A helical minibinder against 5-formyltetrahydrofolate cyclo-ligase

The starting design was a 76-residue minibinder lying mainly against the N-terminal helix of its target, 5-formyltetrahydrofolate cyclo-ligase from Enterobacterales. All structures and binding effects were computed with a model rather than measured.

Target sequence: MLTSTQRDKLKNIFNHRAKMKTINSFLSLQEPAGPEQILELRRLSDNDYFFVPVMPERKVNIPKPHGRFLFVIPSFSPGKVFCGVPDGYRTFASDIIKPIQGHTSICLDKDVFFAGEVDFINGVLKSWSNNSGHYMPKAELIDINFIPAVKLLLPKSKFNEIF

Starting design: MTEDEELLQKLKADVDFDAIPKTDSPLAKKLLSQSGEKMAKVLLLAYNTLRGYGFSDEDAVSILKAFREVFKDKFQ

A model of the two together, with the target as the first chain:
Amino acid sequence: MLTSTQRDKLKNIFNHRAKMKTINSFLSLQEPAGPEQILELRRLSDNDYFFVPVMPERKVNIPKPHGRFLFVIPSFSPGKVFCGVPDGYRTFASDIIKPIQGHTSICLDKDVFFAGEVDFINGVLKSWSNNSGHYMPKAELIDINFIPAVKLLLPKSKFNEIF
Amino acid sequence: MTEDEELLQKLKADVDFDAIPKTDSPLAKKLLSQSGEKMAKVLLLAYNTLRGYGFSDEDAVSILKAFREVFKDKFQ
């Protein structure tokens, strides 16, 4: 039997899914990221974010969240935030894991619910944005597409609206 | 049909058979080891779906115990 909390969470997910709006890429797809280049964002507290690999049996060095990363929220995993190391400028993480070409490298031809950039200082989220040229997600989609798990990871109070 | 059965039918309908069926969760692995082959495959895919919704490992496994009971005759 479901607990009342689990029942309410499932109801909320299914109600939100009926209202969520997918975003397609406006531009040509970028080079596919390998699974070793894609990181799932998690947190233990407001000051303790960390990455986990999407393929846990592939033991690679995992960078601490420090500096800027690309992120997407895939439509097929609406409660998860996937990140990649940006290409085009050197960061601490770019010496640890190979940079991805861009946002569409993560999800390819699959739709997303949001995309942008996250900025960290030693596991502390500084800010995040909707800065993605391929997806250009409107800020209003935060209130429509973010479920509680994502709201916890990407608090609106740290959002920097680019467009 | 109970409210729980309706919700679990919606979860079942939402299982992503194209997802990679992997877990390093000891709780999930224990549940799978206690289930028949067909049920274990469906439970692993449903686990991935629940984790994709943002459920914790513990909540996902707990929900899947109810899922297994509801669908035990369908997946052996």
């Amino acid at each position: 039997m479901l607990t009342s909390t689990q029942r309410d969470k499932l109801k909320n997910i299914f109600n939100h899914r009926a209202k969520m709006k997918t975003i397609n890429s406006f531009l040509s797809l970028q080079e596919p990221a390998g699974p070793e280049q894609i990181l799932e964002l998690r947190r233990l507290s407001d000051n303790d974010y960390f990455f986990v690999p999407v393929m846990p049996e592939r033991k690679v060095n995992i960078p601490k969240p420090h500096g800027r990363f690309l992120f997407v929220i895939p439509s097929f995993s609406p409660g998860k935030v996937f990140c990649g190391v940006p290409d085009g400028y050197r960061t601490f993480a770019s010496d640890i894991i190979k940079p991805i070409q861009g946002h569409t490298s993560i999800c390819l031809d699959k739709d997303v619910f949001f995309a942008g950039e996250v900025d960290f200082i030693n596991g502390v989220l500084k800010s995040w944005s909707n800065n993605s040229g391929h997806y250009m997600p409107k800020a209003e989609l935060i209130d429509i597409n973010f479920i509680p798990a994502v709201k916890l990871l990407l608090p609106k109070s740290k959002f920097n609206e680019i467009f | 049909m109970t409210e729980d059965e309706e919700l679990l039918q919606k979860l079942k309908a939402d299982v992503d058979f194209d997802a990679i069926p992997k877990t390093d969760s000891p709780l999930a692995k224990k549940l799978l080891s206690q289930s028949g082959e067909k049920m274990a495959k469906v439970l692993l895919l449903a686990y991935n779906t629940l984790r994709g919704y943002g459920f914790s490992d513990e909540d996902a496994v707990s929900i899947l115990k109810a899922f297994r009971e509801v669908f035990k005759d369908k997946f052996q």

From the binder's first helix, Glu3, Asp4 and Asp14 formed salt bridges along target Arg7, Lys11 and Arg17. Binder Leu7, Tyr53, Phe55 and Ile63 covered a hydrophobic strip comprising target Leu2, Leu10, Ile13 and Phe14. Each variant was built on, and compared with, the best design so far, called the reference.

The first variant put asparagine in place of binder Asp14, which paired with target Arg17, and glutamate in place of Pro21, a loop residue without steady contact. Predicted affinity rose greatly, and both were kept. The binder shifted: Asn14 lay against target Phe14 and hydrogen-bonded to Arg17, which now paired with binder Asp16. Glu21 remained free, and this variant alone could not apportion credit.

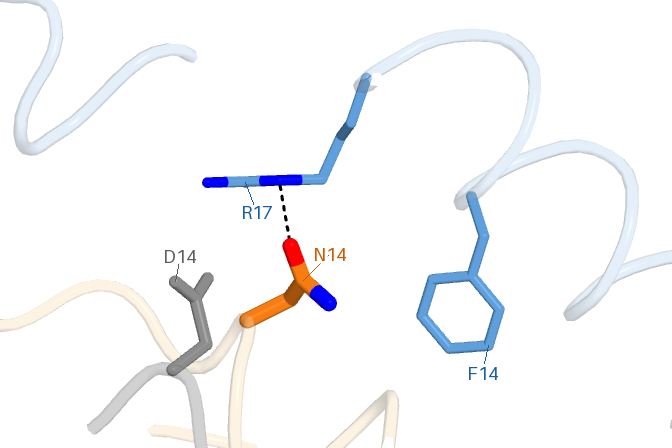
Asparagine in place of Asp14 beside target Phe14 and Arg17, with the old side chain gray, the new orange and target residues blue. The close-ups each come from a single predicted structure, whose polar contacts are dashed; some don't hold up in repeat predictions, and the text doesn't count them.

Methionine in place of binder Asp16 changed a loop residue that bridged to target Arg17 and touched Ser77 and Pro78. Binding was predicted to loosen. Met16 found no steady partner, so the lost charge pair probably went uncompensated.

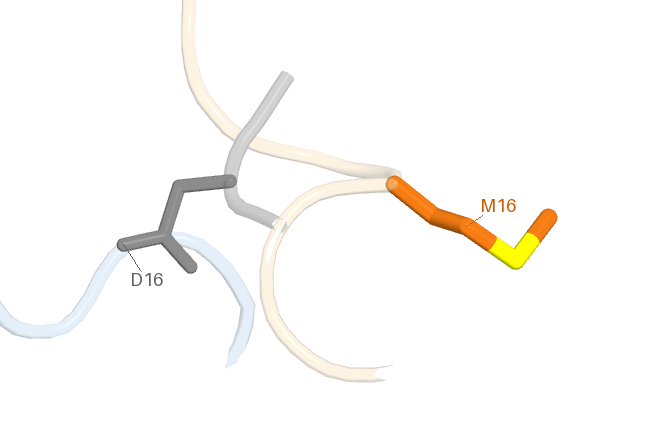
Methionine in place of Asp16, with the two binders overlaid.

Alanine in place of binder Asp18, which paired with target Lys80, accompanied glutamine in place of Ile63, which rested on target Leu2 and Gln6. The modelled complex was far less stable. No reliable pose emerged, and neither mutation could be blamed alone.

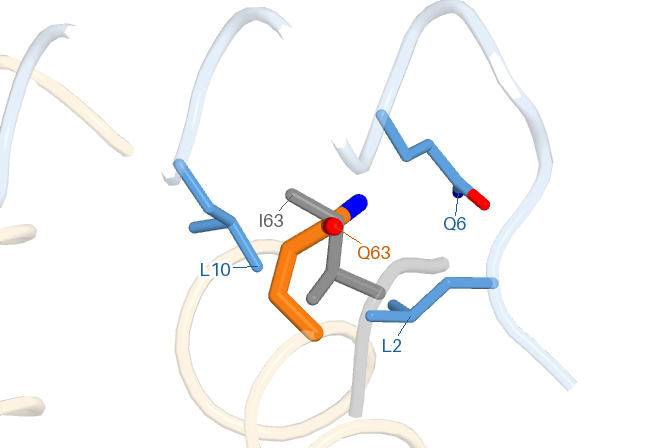
Glutamine in place of Ile63, with target Leu2, Gln6 and Leu10.

In the binder's third helix, isoleucine took the place of Tyr53, which touched target Ile13 and Ile147 and hydrogen-bonded to Arg17. Computed affinity fell sharply. The binder could not be placed with confidence; the shorter, branched side chain perhaps failed to span the ring's site.

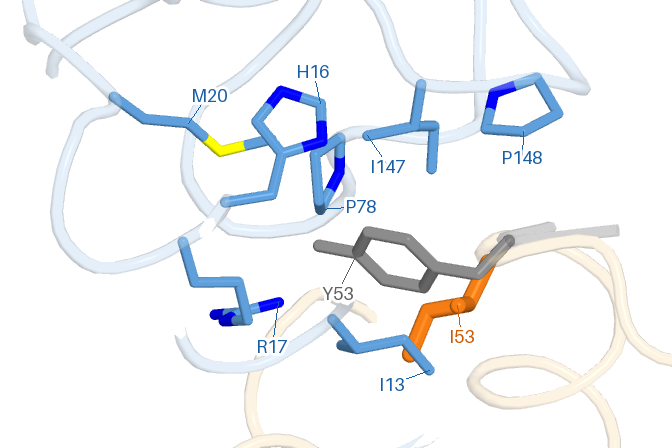
Isoleucine in place of Tyr53, overlaid on the earlier pose near target Ile13, Arg17 and Ile147.

Lysine in place of binder Asp4, which engaged target Arg7 and the Leu2 backbone, came with methionine in place of Leu11, which grazed target Phe14. Much looser binding was predicted. The binder moved, leaving Lys4 unpartnered and Met11 on target Leu108. Repulsion from Arg7 was plausible, although either mutation could have contributed.

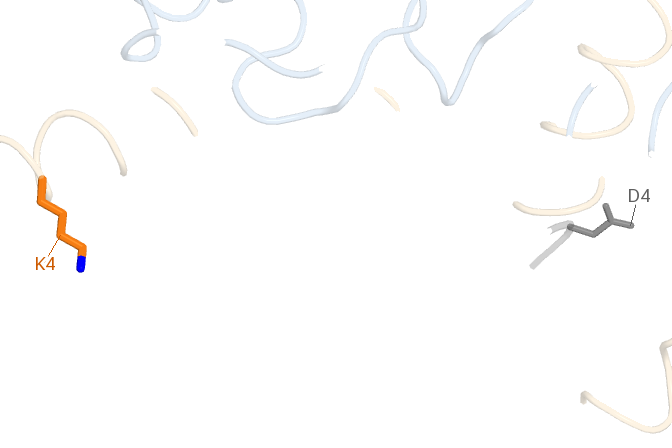
Lysine in place of Asp4, with the two binders overlaid.

With tyrosine in place of binder Glu21, which had no lasting contact, the complex was expected to be less stable. The ring reached target Lys80, but binder Asp16 left target Pro78 and binder Asp59 lost its bridge to target Lys9. The added packing apparently did not repay those losses.

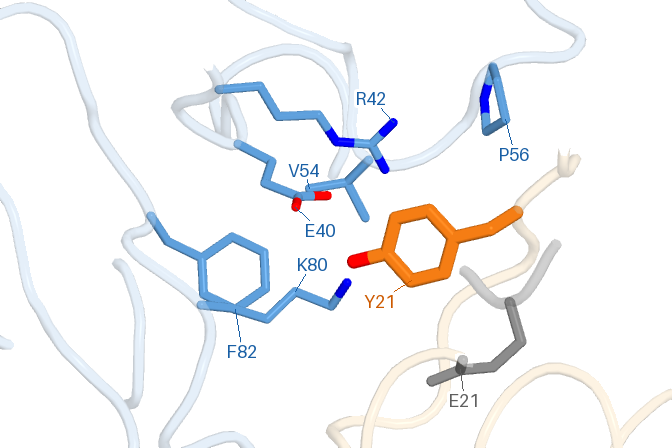
Tyrosine in place of Glu21, with target residues including Pro56 and Lys80.

Aspartate in place of binder Phe55 altered a loop residue covering target Lys9, Leu10 and Ile13. The predicted loss of affinity was large. Asp55 paired with Lys9 in a shifted pose, but a salt bridge seemed a poor exchange for buried hydrophobic surface.

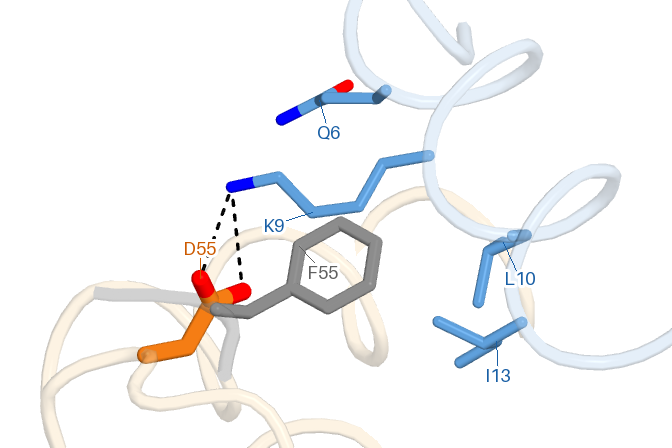
Aspartate in place of Phe55, with target Gln6, Lys9, Leu10 and Ile13.

Histidine was tried in place of binder Leu7, which nestled among target Arg7, Leu10, Lys11 and Phe14. The variant was modelled as binding far more loosely. The pose changed and His7 held no steady contact, suggesting that a polar ring fitted poorly among these carbon-rich side chains.

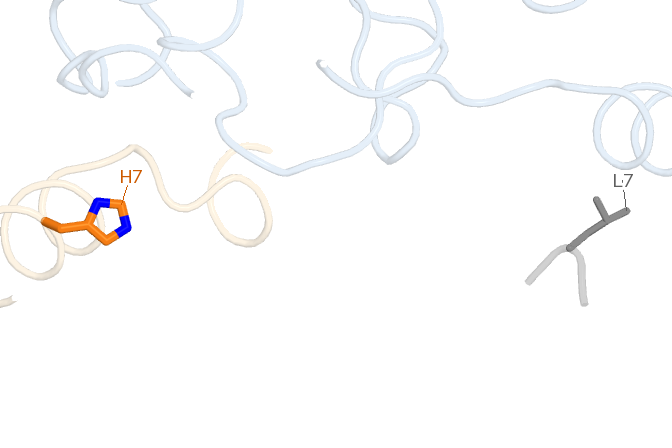
Histidine in place of Leu7, with the two binders overlaid.

Serine went in place of binder Gly52, whose backbone hydrogen-bonded to that of target Ala149. The computed complex was more stable, and this variant became the reference. Ser52 made the same bond, so the contacts did not explain the gain; serine may have steadied the third helix.

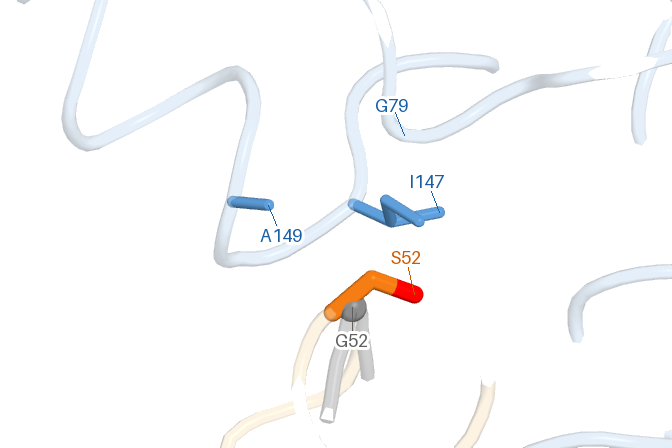
Serine in place of Gly52, with target Gly79, Ile147 and Ala149.

In the binder's fourth helix, tyrosine took the place of Asp59, the partner of target Gln6 and Lys9. Predicted affinity dropped steeply. The binder shifted and Tyr59 only brushed those residues, probably because a bulky neutral ring could not replace the carboxylate's attraction to lysine.

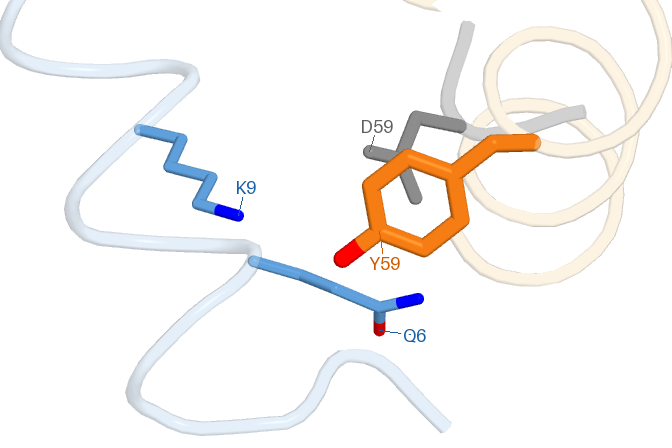
Tyrosine in place of Asp59, overlaid beside target Gln6 and Lys9.

Tryptophan in place of binder Lys10, which lay on target Phe14, was combined with tyrosine in place of Ile63, which contacted target Leu2 and Gln6. Binding was expected to be much weaker. No dependable pose was found, leaving crowding at either site a conjecture.

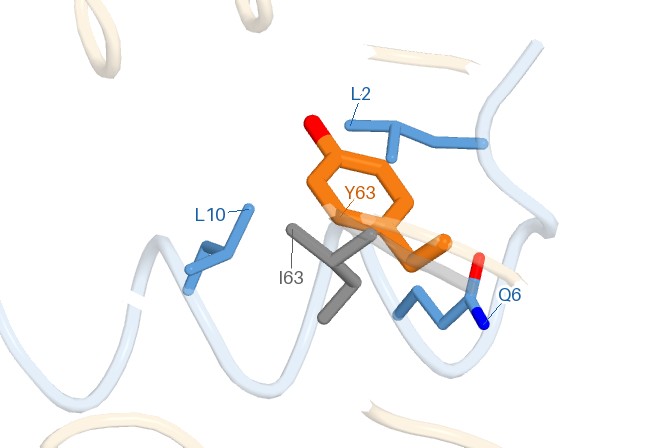
Tyrosine in place of Ile63, overlaid on the earlier pose with target Leu2, Gln6 and Leu10.

With glutamine in place of binder Leu11, which only skimmed target Phe14, the modelled complex was far less stable and its arrangement uncertain. So slight a contact did not explain this; leucine may have supported the binder's own fold.

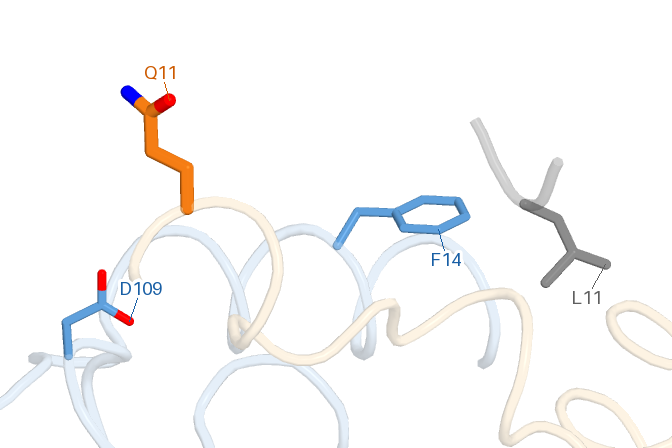
Glutamine in place of Leu11, overlaid on the earlier pose with target Phe14 and Asp109.

Histidine in place of binder Asp4, the partner of target Leu2 and Arg7, left computed affinity about unchanged, and the reference stayed. His4 kept the hydrogen bond to the Leu2 backbone and touched target Met1, while binder Glu3 took over the Arg7 salt bridge, which probably compensated.

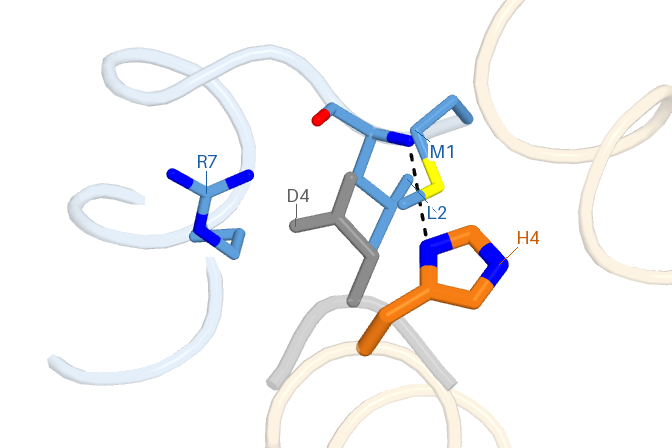
Histidine in place of Asp4, with target Met1, Leu2 and Arg7.

Asparagine went in place of binder Asp18, which paired with target Lys80 and lay near target Glu40. Tighter binding was predicted, and the mutation was carried forward. Asn18 had no steady contact, but binder Glu21 picked up Lys80 and binder Asp16 hydrogen-bonded to target Ser77. Repulsion from Glu40 seemed to have been relieved without leaving Lys80 unpaired.

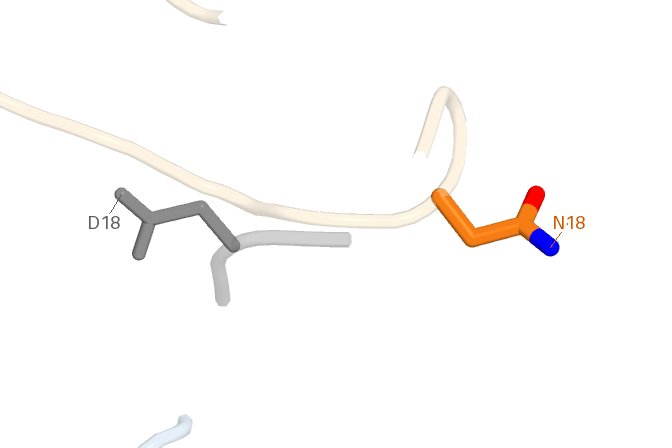
Asparagine in place of Asp18, with the two binders overlaid.

Tyrosine in place of binder Lys10 and lysine in place of Leu11 changed residues that respectively leaned on and grazed target Phe14. The complex was expected to be much less stable. Its geometry was unresolved and the effects inseparable, though the result echoed that for glutamine at position 11.

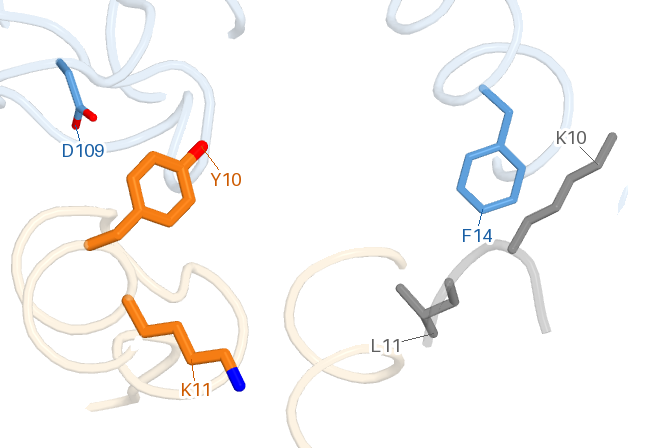
Tyrosine in place of Lys10 and lysine in place of Leu11, overlaid on the earlier pose with target Phe14 and Asp109.

Aspartate in place of binder Asn14, which hydrogen-bonded to target Arg17, restored the starting residue. A large loss of affinity was computed. The Arg17 salt bridge returned, but bonds to target Ser77, Ala149 and Lys9 disappeared. This isolated the value of asparagine, which apparently engaged Arg17 without unsettling other contacts.

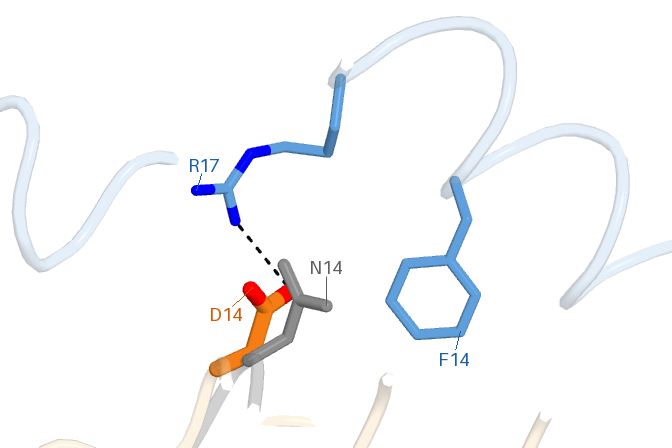
Aspartate in place of Asn14, with target Phe14 and Arg17.

Glycine in place of binder Leu11, at the edge of target Phe14, was predicted to loosen binding greatly. The binder slid, bringing Gly11 faintly against target Pro32 and Leu108. Glycine offers little packing and destabilizes helices, so a structural role for leucine again seemed likely.

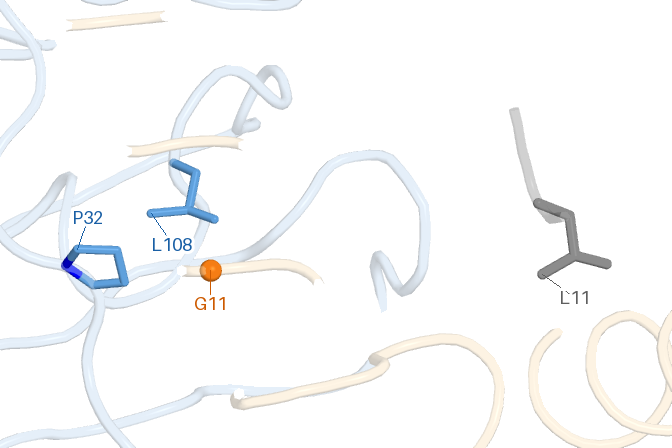
Glycine in place of Leu11, overlaid beside target Pro32 and Leu108.

With isoleucine in place of binder Ser52, the backbone partner of target Ala149, the modelled complex was far less stable. Ile52 kept that bond and added contacts with target Gly79 and Ile147. These did not account for the loss, though branched bulk may have introduced strain.

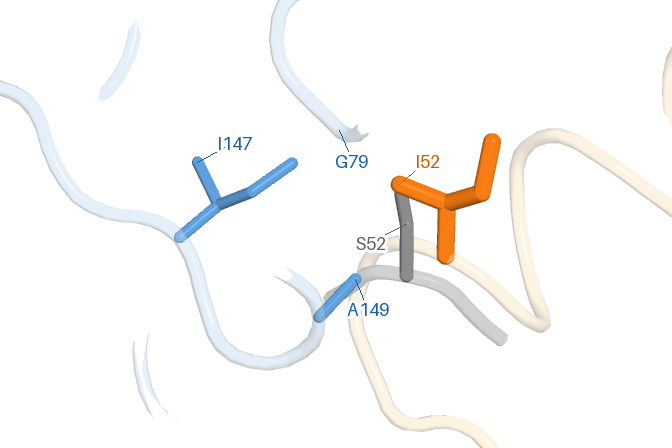
Isoleucine in place of Ser52, with target Gly79, Ile147 and Ala149.

Glutamate in place of binder Lys22, which had no regular partner, accompanied glycine in place of Ser52, which bonded to target Ala149. Predicted affinity fell greatly. Glu22 stayed free and the backbone bond persisted, so the contacts offered no explanation. The direction matched the earlier preference for serine, but Glu22 may also have mattered.

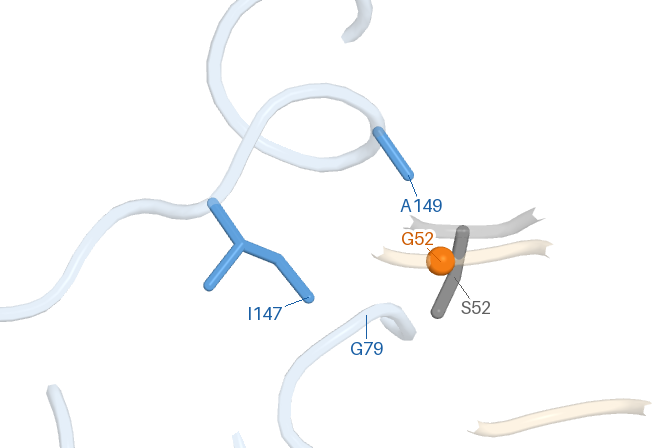
Glycine in place of Ser52, with target Gly79, Ile147 and Ala149.

The best design carried Asn14, Asn18, Glu21 and Ser52. It was predicted to bind far better than the start, through a confidently modelled interface.

Final design: MTEDEELLQKLKANVDFNAIEKTDSPLAKKLLSQSGEKMAKVLLLAYNTLRSYGFSDEDAVSILKAFREVFKDKFQ

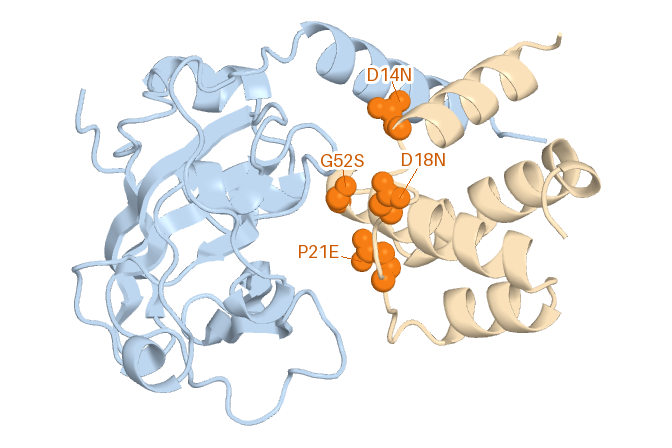
The final complex, with the target pale blue, the binder pale orange and the mutated side chains as orange spheres.

The predictions favored a binder that covered the target's hydrophobic strip with aliphatic Leu7 and aromatic Tyr53 and Phe55, with Leu11 as a likely support. Binder Lys10 and Ile63 also lay there, but were never changed alone. Around this center, the preferred design had an acid at 59 for target Lys9, aspartate at 16 near target Ser77, glutamate at 21 for target Lys80, and a residue at 4 able to bond to the target's Leu2 backbone. Neutral asparagine did better than aspartate at 14 and 18, and serine did best of the residues tried at 52. The predictions argued against polar residues in the hydrophobic center, bulky ones at 52 or 59, and salt bridges gained at the expense of surrounding contacts.